Side-chain replacements in a nanobody against an Erwiniaceae hemolysin

The surface that this nanobody covered on hemolysin from Erwiniaceae was largely helical, with adjoining loops and a mixture of nonpolar, polar and charged side chains. All structures and binding outcomes described here were computed, and none was measured.

Target sequence: MDKVYYLNKLRNCPSTDILDIVTSYMRKKLPGDDLSSFEGAYDHRKAELIMNETYSEVPSEVWRLVC

Starting nanobody: EVQLVESGGGLVQPGGSLRLSCAASGRLSGLAIMAWYRQAPGKGRELVAGILSDGYTFRADSVKGRFTISRDNAKNTLYLQMNSLRPEDTAVYYCVAVLRYYSGGGYPYLDYDDYWGQGTLVTVSS

Co-folded model of the target and the binder:
Amino acid sequence: MDKVYYLNKLRNCPSTDILDIVTSYMRKKLPGDDLSSFEGAYDHRKAELIMNETYSEVPSEVWRLVC
Amino acid sequence: EVQLVESGGGLVQPGGSLRLSCAASGRLSGLAIMAWYRQAPGKGRELVAGILSDGYTFRADSVKGRFTISRDNAKNTLYLQMNSLRPEDTAVYYCVAVLRYYSGGGYPYLDYDDYWGQGTLVTVSS
Repeated sequence: MDKVYYLNKLRNCPSTDILDIVTSYMRKKLPGDDLSSFEGAYDHRKAELIMNETYSEVPSEVWRLVC
Repeated sequence: EVQLVESGGGLVQPGGSLRLSCAASGRLSGLAIMAWYRQAPGKGRELVAGILSDGYTFRADSVKGRFTISRDNAKNTLYLQMNSLRPEDTAVYYCVAVLRYYSGGGYPYLDYDDYWGQGTLVTVSS
């Protein structure tokens, strides 16, 4: 599965607390080939929640703010 | 527009079991999560367990191995099976449904409405 698949799924998480719990369980069952796409989606969704905004592509300045 | 009715709370001894139910009614378009939260006396609300709209379940570490969440999609009913209950599980348990939608008709206006039940009291005491 690609990043867009996981990002759409993680957009069901309305807060960082829920996001972190849900992703901790998903990682335990994740196919090894999907890990890079999944972690990209997690980082993307976490940035969206921190900034309270959705992005098709997270801007570089946002990445600096949420790291 | 969404109503949630909890049931199944009560008094139980340590080590005992209870099954909570939450019947949802109304328009559930855009349902993202159904979940159980609890609030013990003098504490804030904390997440207990939840289920994503696609059926993926998750639980707080404090209840792992003891609580099981499930959902009957035909009845729009959420269940929490609570086993091996401890005094620290004493709380008011709230059902919540979180709906996601795009306000303003589209991207980037993703938003959420949450609907809460009235709560059901669980007391674990010897």

Residues were numbered sequentially along each chain, without an antibody numbering scheme. Each variant was compared with the reference, meaning the best design up to that point, initially the starting nanobody.

A32R replaced a CDR1 alanine that lay against target Asn12. The variant came out behind in the prediction. It could not be placed reliably on the target, perhaps because the site had little room for a long side chain.

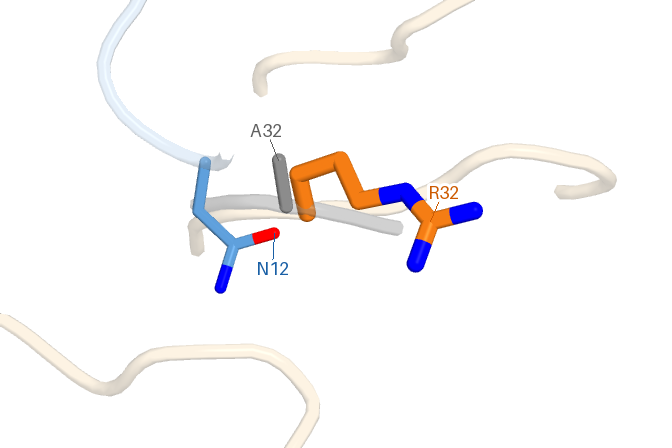
A32R beside target Asn12, with the old side chain in gray, the new one in orange and the target in blue. These views use one predicted model apiece and draw its polar contacts as dashes; only those that persist from model to model count as bonds in the text.

In CDR3, L110E changed a leucine that rested on target Arg11 and Thr54. The replacement was predicted to be deleterious, and its binding geometry was uncertain. Although glutamate can pair with arginine, leucine's nonpolar contact may have mattered more.

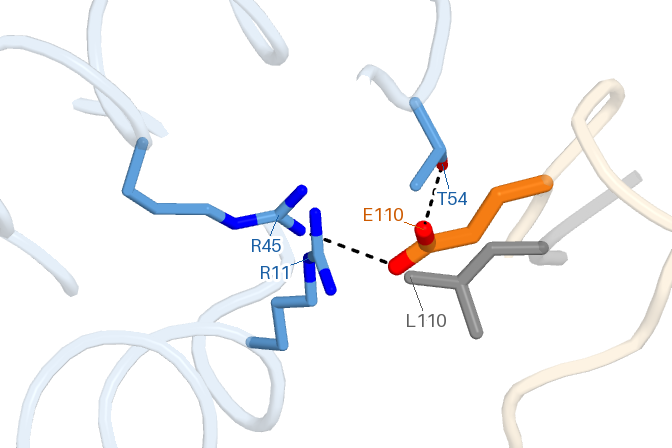
L110E with target Arg11, Arg45 and Thr54.

I33V removed one carbon from a CDR1 isoleucine that touched target Asn12 and Ile18. It was predicted to stabilize the complex greatly, and this variant became the reference. Val33 contacted target Pro14 and Ile18, while framework Tyr37 and Leu47 gained contact with target Asp17, including a hydrogen bond from the tyrosine. The smaller side chain probably let the nanobody settle closer.

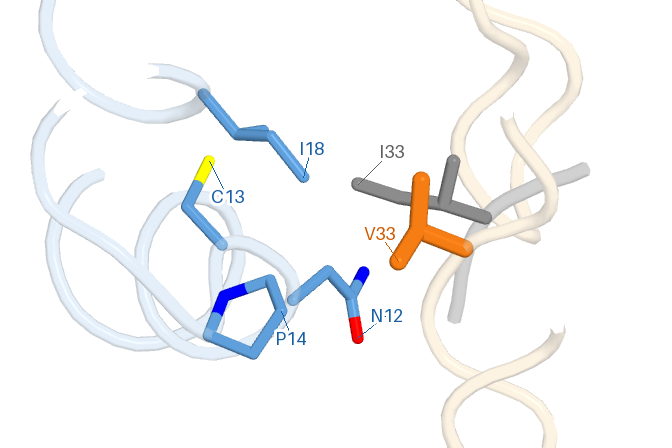
I33V among target Asn12, Cys13, Pro14 and Ile18.

Y112Q altered a CDR3 tyrosine that formed hydrogen bonds with target Arg45 and the backbone of target Arg11. This variant fell far behind in the prediction and gave no dependable model of the complex. Glutamine can also form hydrogen bonds, but presumably lacked the reach and rigidity of tyrosine.

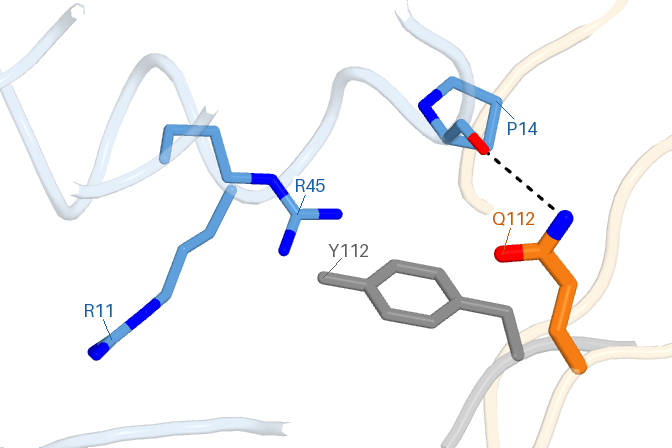
Y112Q with target Arg11, Pro14 and Arg45.

V98Y enlarged a CDR3 valine that sat against target Pro14. The change was predicted to be harmful. Tyr98 reached both Pro14 and Ile18 of the target, but nanobody Leu52 and Ser53 lost their contacts with target Asn12, suggesting that the ring was accommodated at the expense of CDR2.

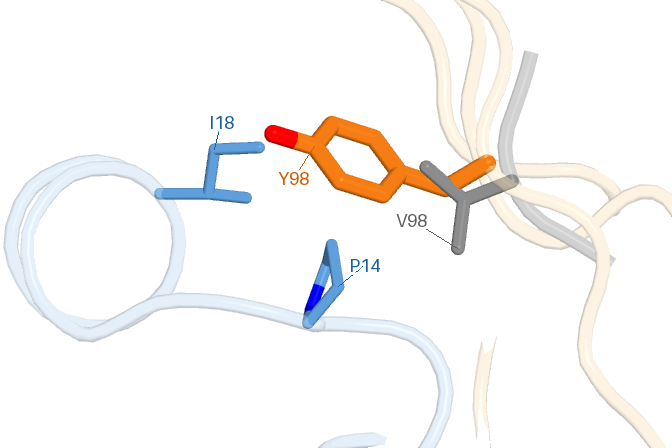
V98Y beside target Pro14 and Ile18.

R100Y exchanged a CDR3 arginine that donated a hydrogen bond to the backbone of target Arg11. It was predicted to destabilize the complex severely. No trustworthy binding arrangement emerged, so a need for arginine's long, flexible hydrogen-bond donor was only a possible explanation.

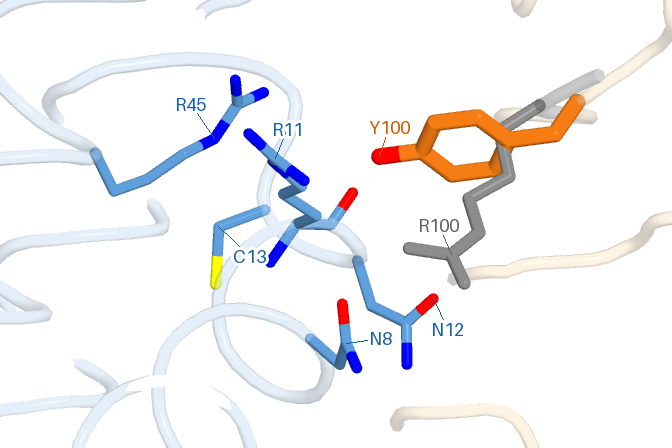
R100Y laid onto the reference pose, with target Asn8, Arg11, Asn12, Cys13 and Arg45.

In CDR2, F58L replaced a phenylalanine that covered target Ile18, Ile21 and Val22. The prediction put the variant far behind, and its position on the target was unresolved. Leucine, though hydrophobic, probably could not cover this helical patch as a flat ring did.

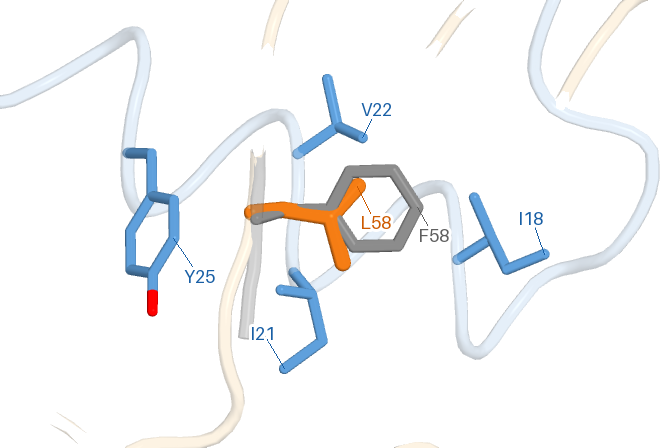
F58L with target Ile18, Ile21, Val22 and Tyr25.

F58Y added a hydroxyl to the same ring over target Ile18, Ile21 and Val22. This was predicted to be strongly deleterious, again without a reliable structure. Burying a polar group among aliphatic side chains may have been costly, so the site appeared to need both the shape and the nonpolar character of phenylalanine.

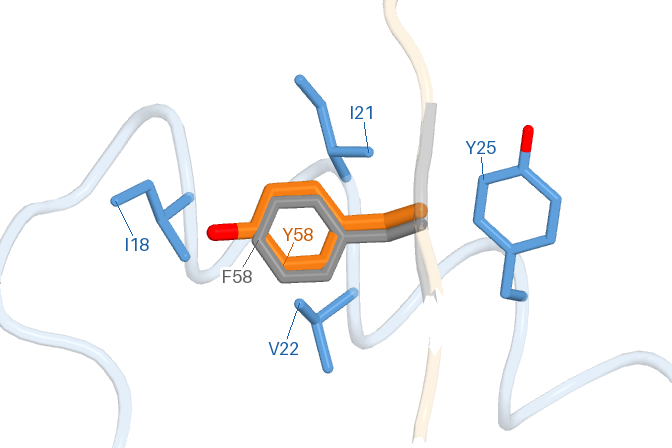
F58Y with target Ile18, Ile21, Val22 and Tyr25.

Y56F removed the hydroxyl from a CDR2 tyrosine that lay against target Val22, Tyr25 and Met26 and hydrogen-bonded to the Met26 backbone. The variant came out ahead in the prediction and became the reference, now carrying I33V+Y56F. Phe56 kept the ring contacts without that bond, and nanobody Arg100 lost its bond to the target Arg11 backbone. The hydroxyl may not have repaid the cost of removing it from water.

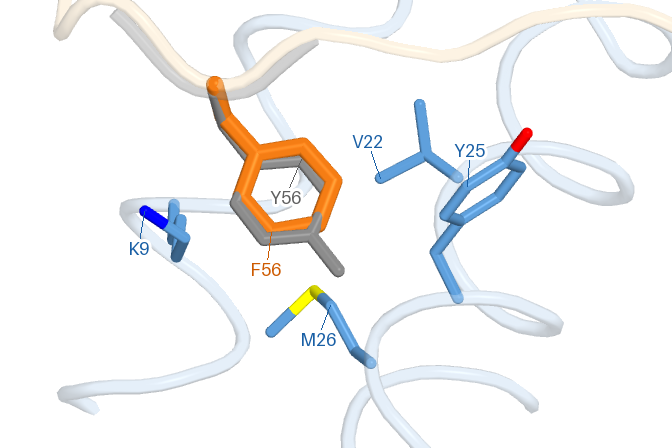
Y56F among target Lys9, Val22, Tyr25 and Met26.

P108T changed a CDR3 proline that touched target Tyr55 and Ser56 and made a backbone hydrogen bond to target Thr54. The replacement was predicted to be neutral and was not retained. Thr108 only grazed Thr54, and nanobody Val33 lost contact with target Ile18. The contacts did not explain why these losses were tolerated.

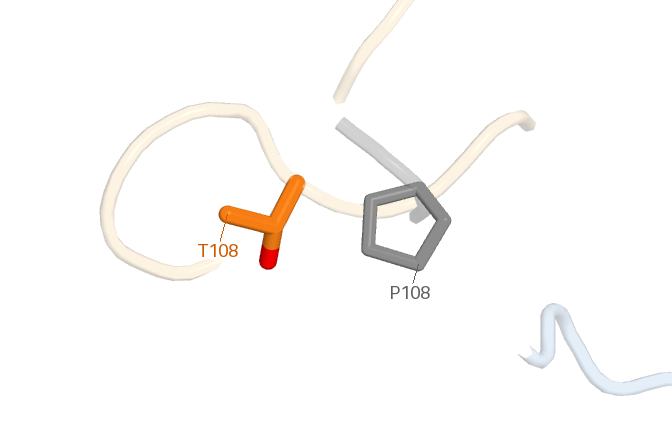
P108T, with the reference nanobody laid onto the variant's pose.

Y112Q was next made in the I33V+Y56F reference, where Tyr112 still bonded to target Arg45 and the Arg11 backbone. It was predicted to be very harmful. Gln112 made only marginal contact with target Pro14, and hydrogen bonds were lost from nanobody Ser53 and Arg100 to target Asn12 and from nanobody Pro108 to target Thr54. The tyrosine thus seemed to steady the wider interface.

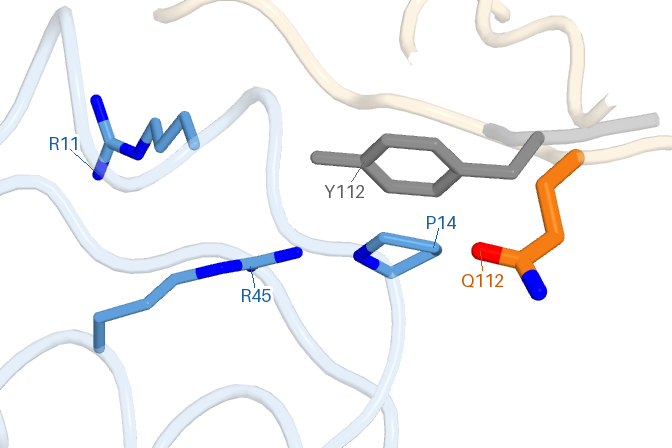
Y112Q in the I33V+Y56F background, with target Arg11, Pro14 and Arg45.

A32L put a branched side chain in place of the alanine against target Asn12. In the prediction it came out far behind. Leu32 contacted target Pro14 instead, nanobody Leu52 and Ser53 left Asn12, and the salt bridge from nanobody Asp54 to target Lys9 disappeared. As with arginine, excess bulk was the likely cause.

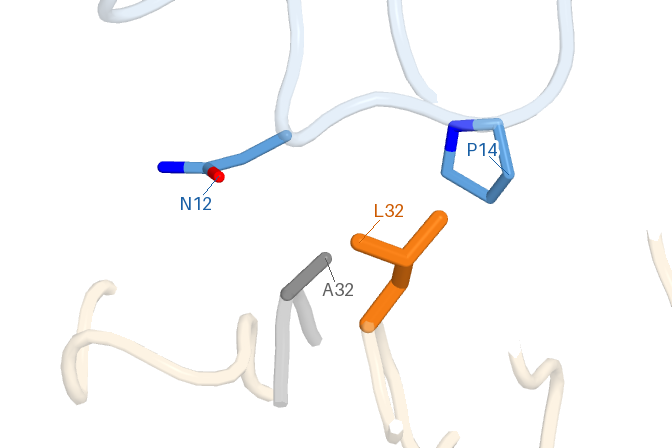
A32L beside target Asn12 and Pro14.

Y112W substituted a larger aromatic group for the tyrosine bonded to target Arg45 and the Arg11 backbone. A large destabilization was predicted. Trp112 lay against target Cys13 and Pro14 but made neither bond, and among other shifts nanobody Ser53 lost its bond to target Asn12. Aromatic surface apparently could not replace a well-positioned hydroxyl.

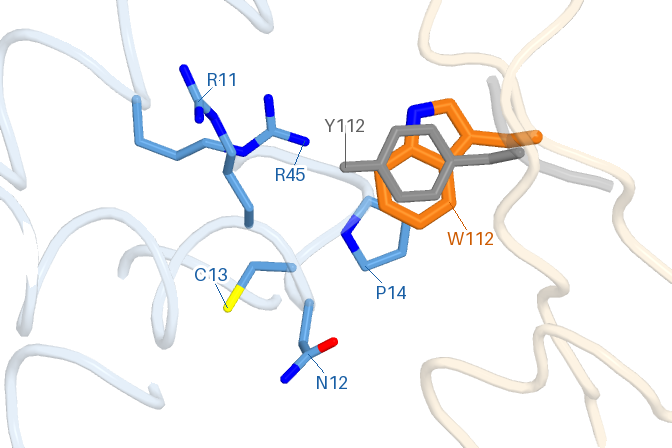
Y112W with target Arg11, Asn12, Cys13, Pro14 and Arg45.

S53L replaced the CDR2 serine that hydrogen-bonded to target Asn12. The effect was predicted to be deleterious. Leu53 scarcely met Asn12, so the variant had probably given up a useful polar contact for little in return.

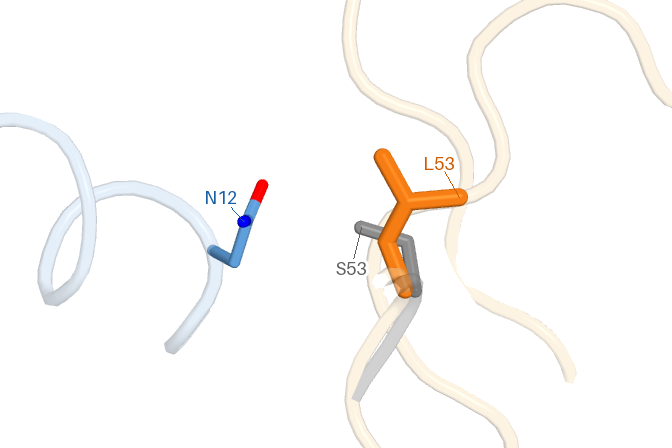
S53L beside target Asn12.

F56R introduced a positive charge in place of the ring resting on target Val22, Tyr25 and Met26. It was predicted to be highly harmful. The nanobody shifted, leaving its Arg56 near target Arg27 and separating its Val33 and Tyr37 from target Ile18 and Asp17, respectively. Lost hydrophobic contact and charge repulsion may both have contributed.

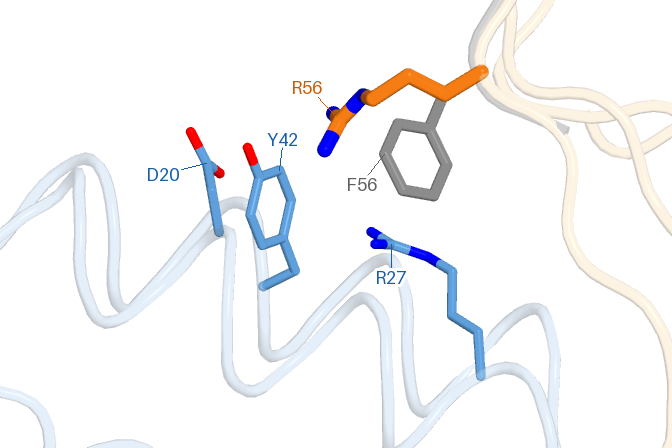
F56R, with the reference nanobody laid onto the variant's pose, beside target Asp20, Arg27 and Tyr42.

Y112K placed lysine where tyrosine bonded to target Arg45 and the Arg11 backbone. The variant ended far behind in the prediction. Lys112 merely brushed target Asn52, and contacts rearranged elsewhere, with nanobody Pro108 losing target Thr54 and Tyr55. A flexible cation was presumably ill suited to a site bordered by arginines.

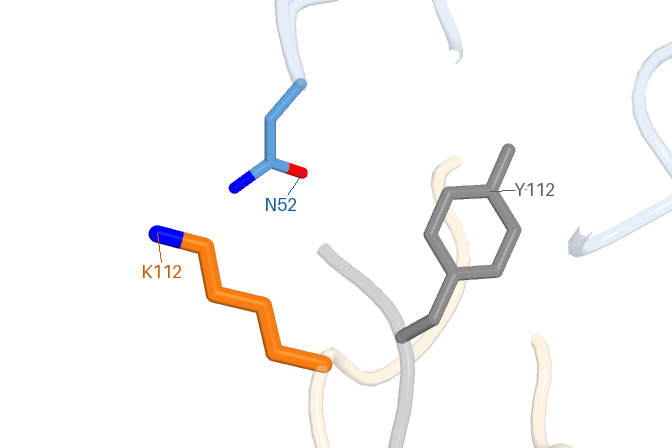
Y112K, with the reference nanobody laid onto the variant's pose, beside target Asn52.

Y109E changed a CDR3 tyrosine in glancing contact with target Thr54. It was predicted to be harmless but no improvement, and the reference was kept. Glu109 lay near the like charge of target Glu53, and nanobody Pro108 lost contact with target Tyr55. Position 109 was probably too peripheral to matter much.

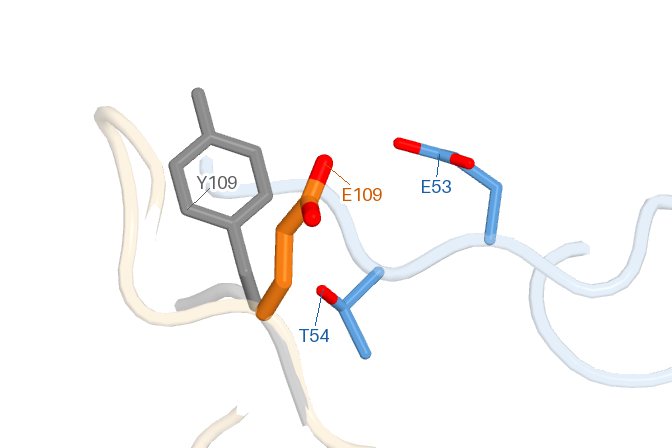
Y109E with target Glu53 and Thr54.

The best design overall was I33V+Y56F. It came out far ahead of the starting nanobody in the prediction, and its interface was modelled with moderate confidence.

Final sequence: EVQLVESGGGLVQPGGSLRLSCAASGRLSGLAVMAWYRQAPGKGRELVAGILSDGFTFRADSVKGRFTISRDNAKNTLYLQMNSLRPEDTAVYYCVAVLRYYSGGGYPYLDYDDYWGQGTLVTVSS

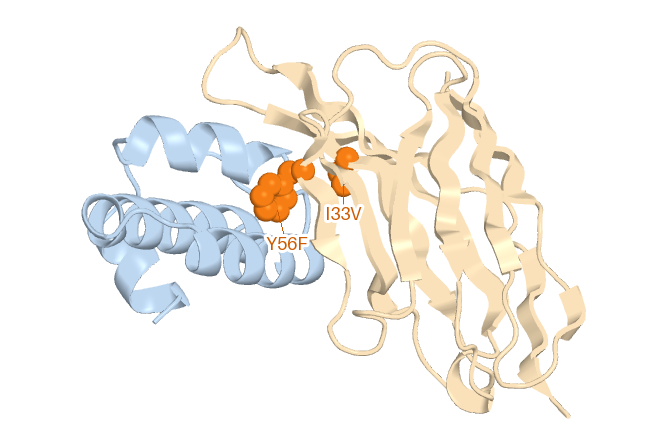
The final complex, with the target in pale blue, the nanobody in pale orange and the I33V+Y56F side chains as orange spheres.

Against this target, the predictions favored nonpolar rings on the helical patch running from target Ile18 to Met26. Phenylalanine served best at nanobody positions 56 and 58, ahead of tyrosine at both, arginine at 56 and leucine at 58. Around target Asn12 and Pro14, they favored small nanobody side chains: Ala32, Val33, Val98 and the hydrogen-bonding Ser53. Around target Arg11 and Arg45, they favored keeping nanobody Arg100, the nonpolar Leu110 and especially Tyr112, whose hydrogen bonds no tested replacement reproduced. Nanobody positions 108 and 109 each tolerated the one replacement tried. The changes to avoid, according to the predictions, were added bulk near target Asn12 and Pro14, polar or charged groups on the hydrophobic helix, and removal of the nanobody's tyrosine at 112.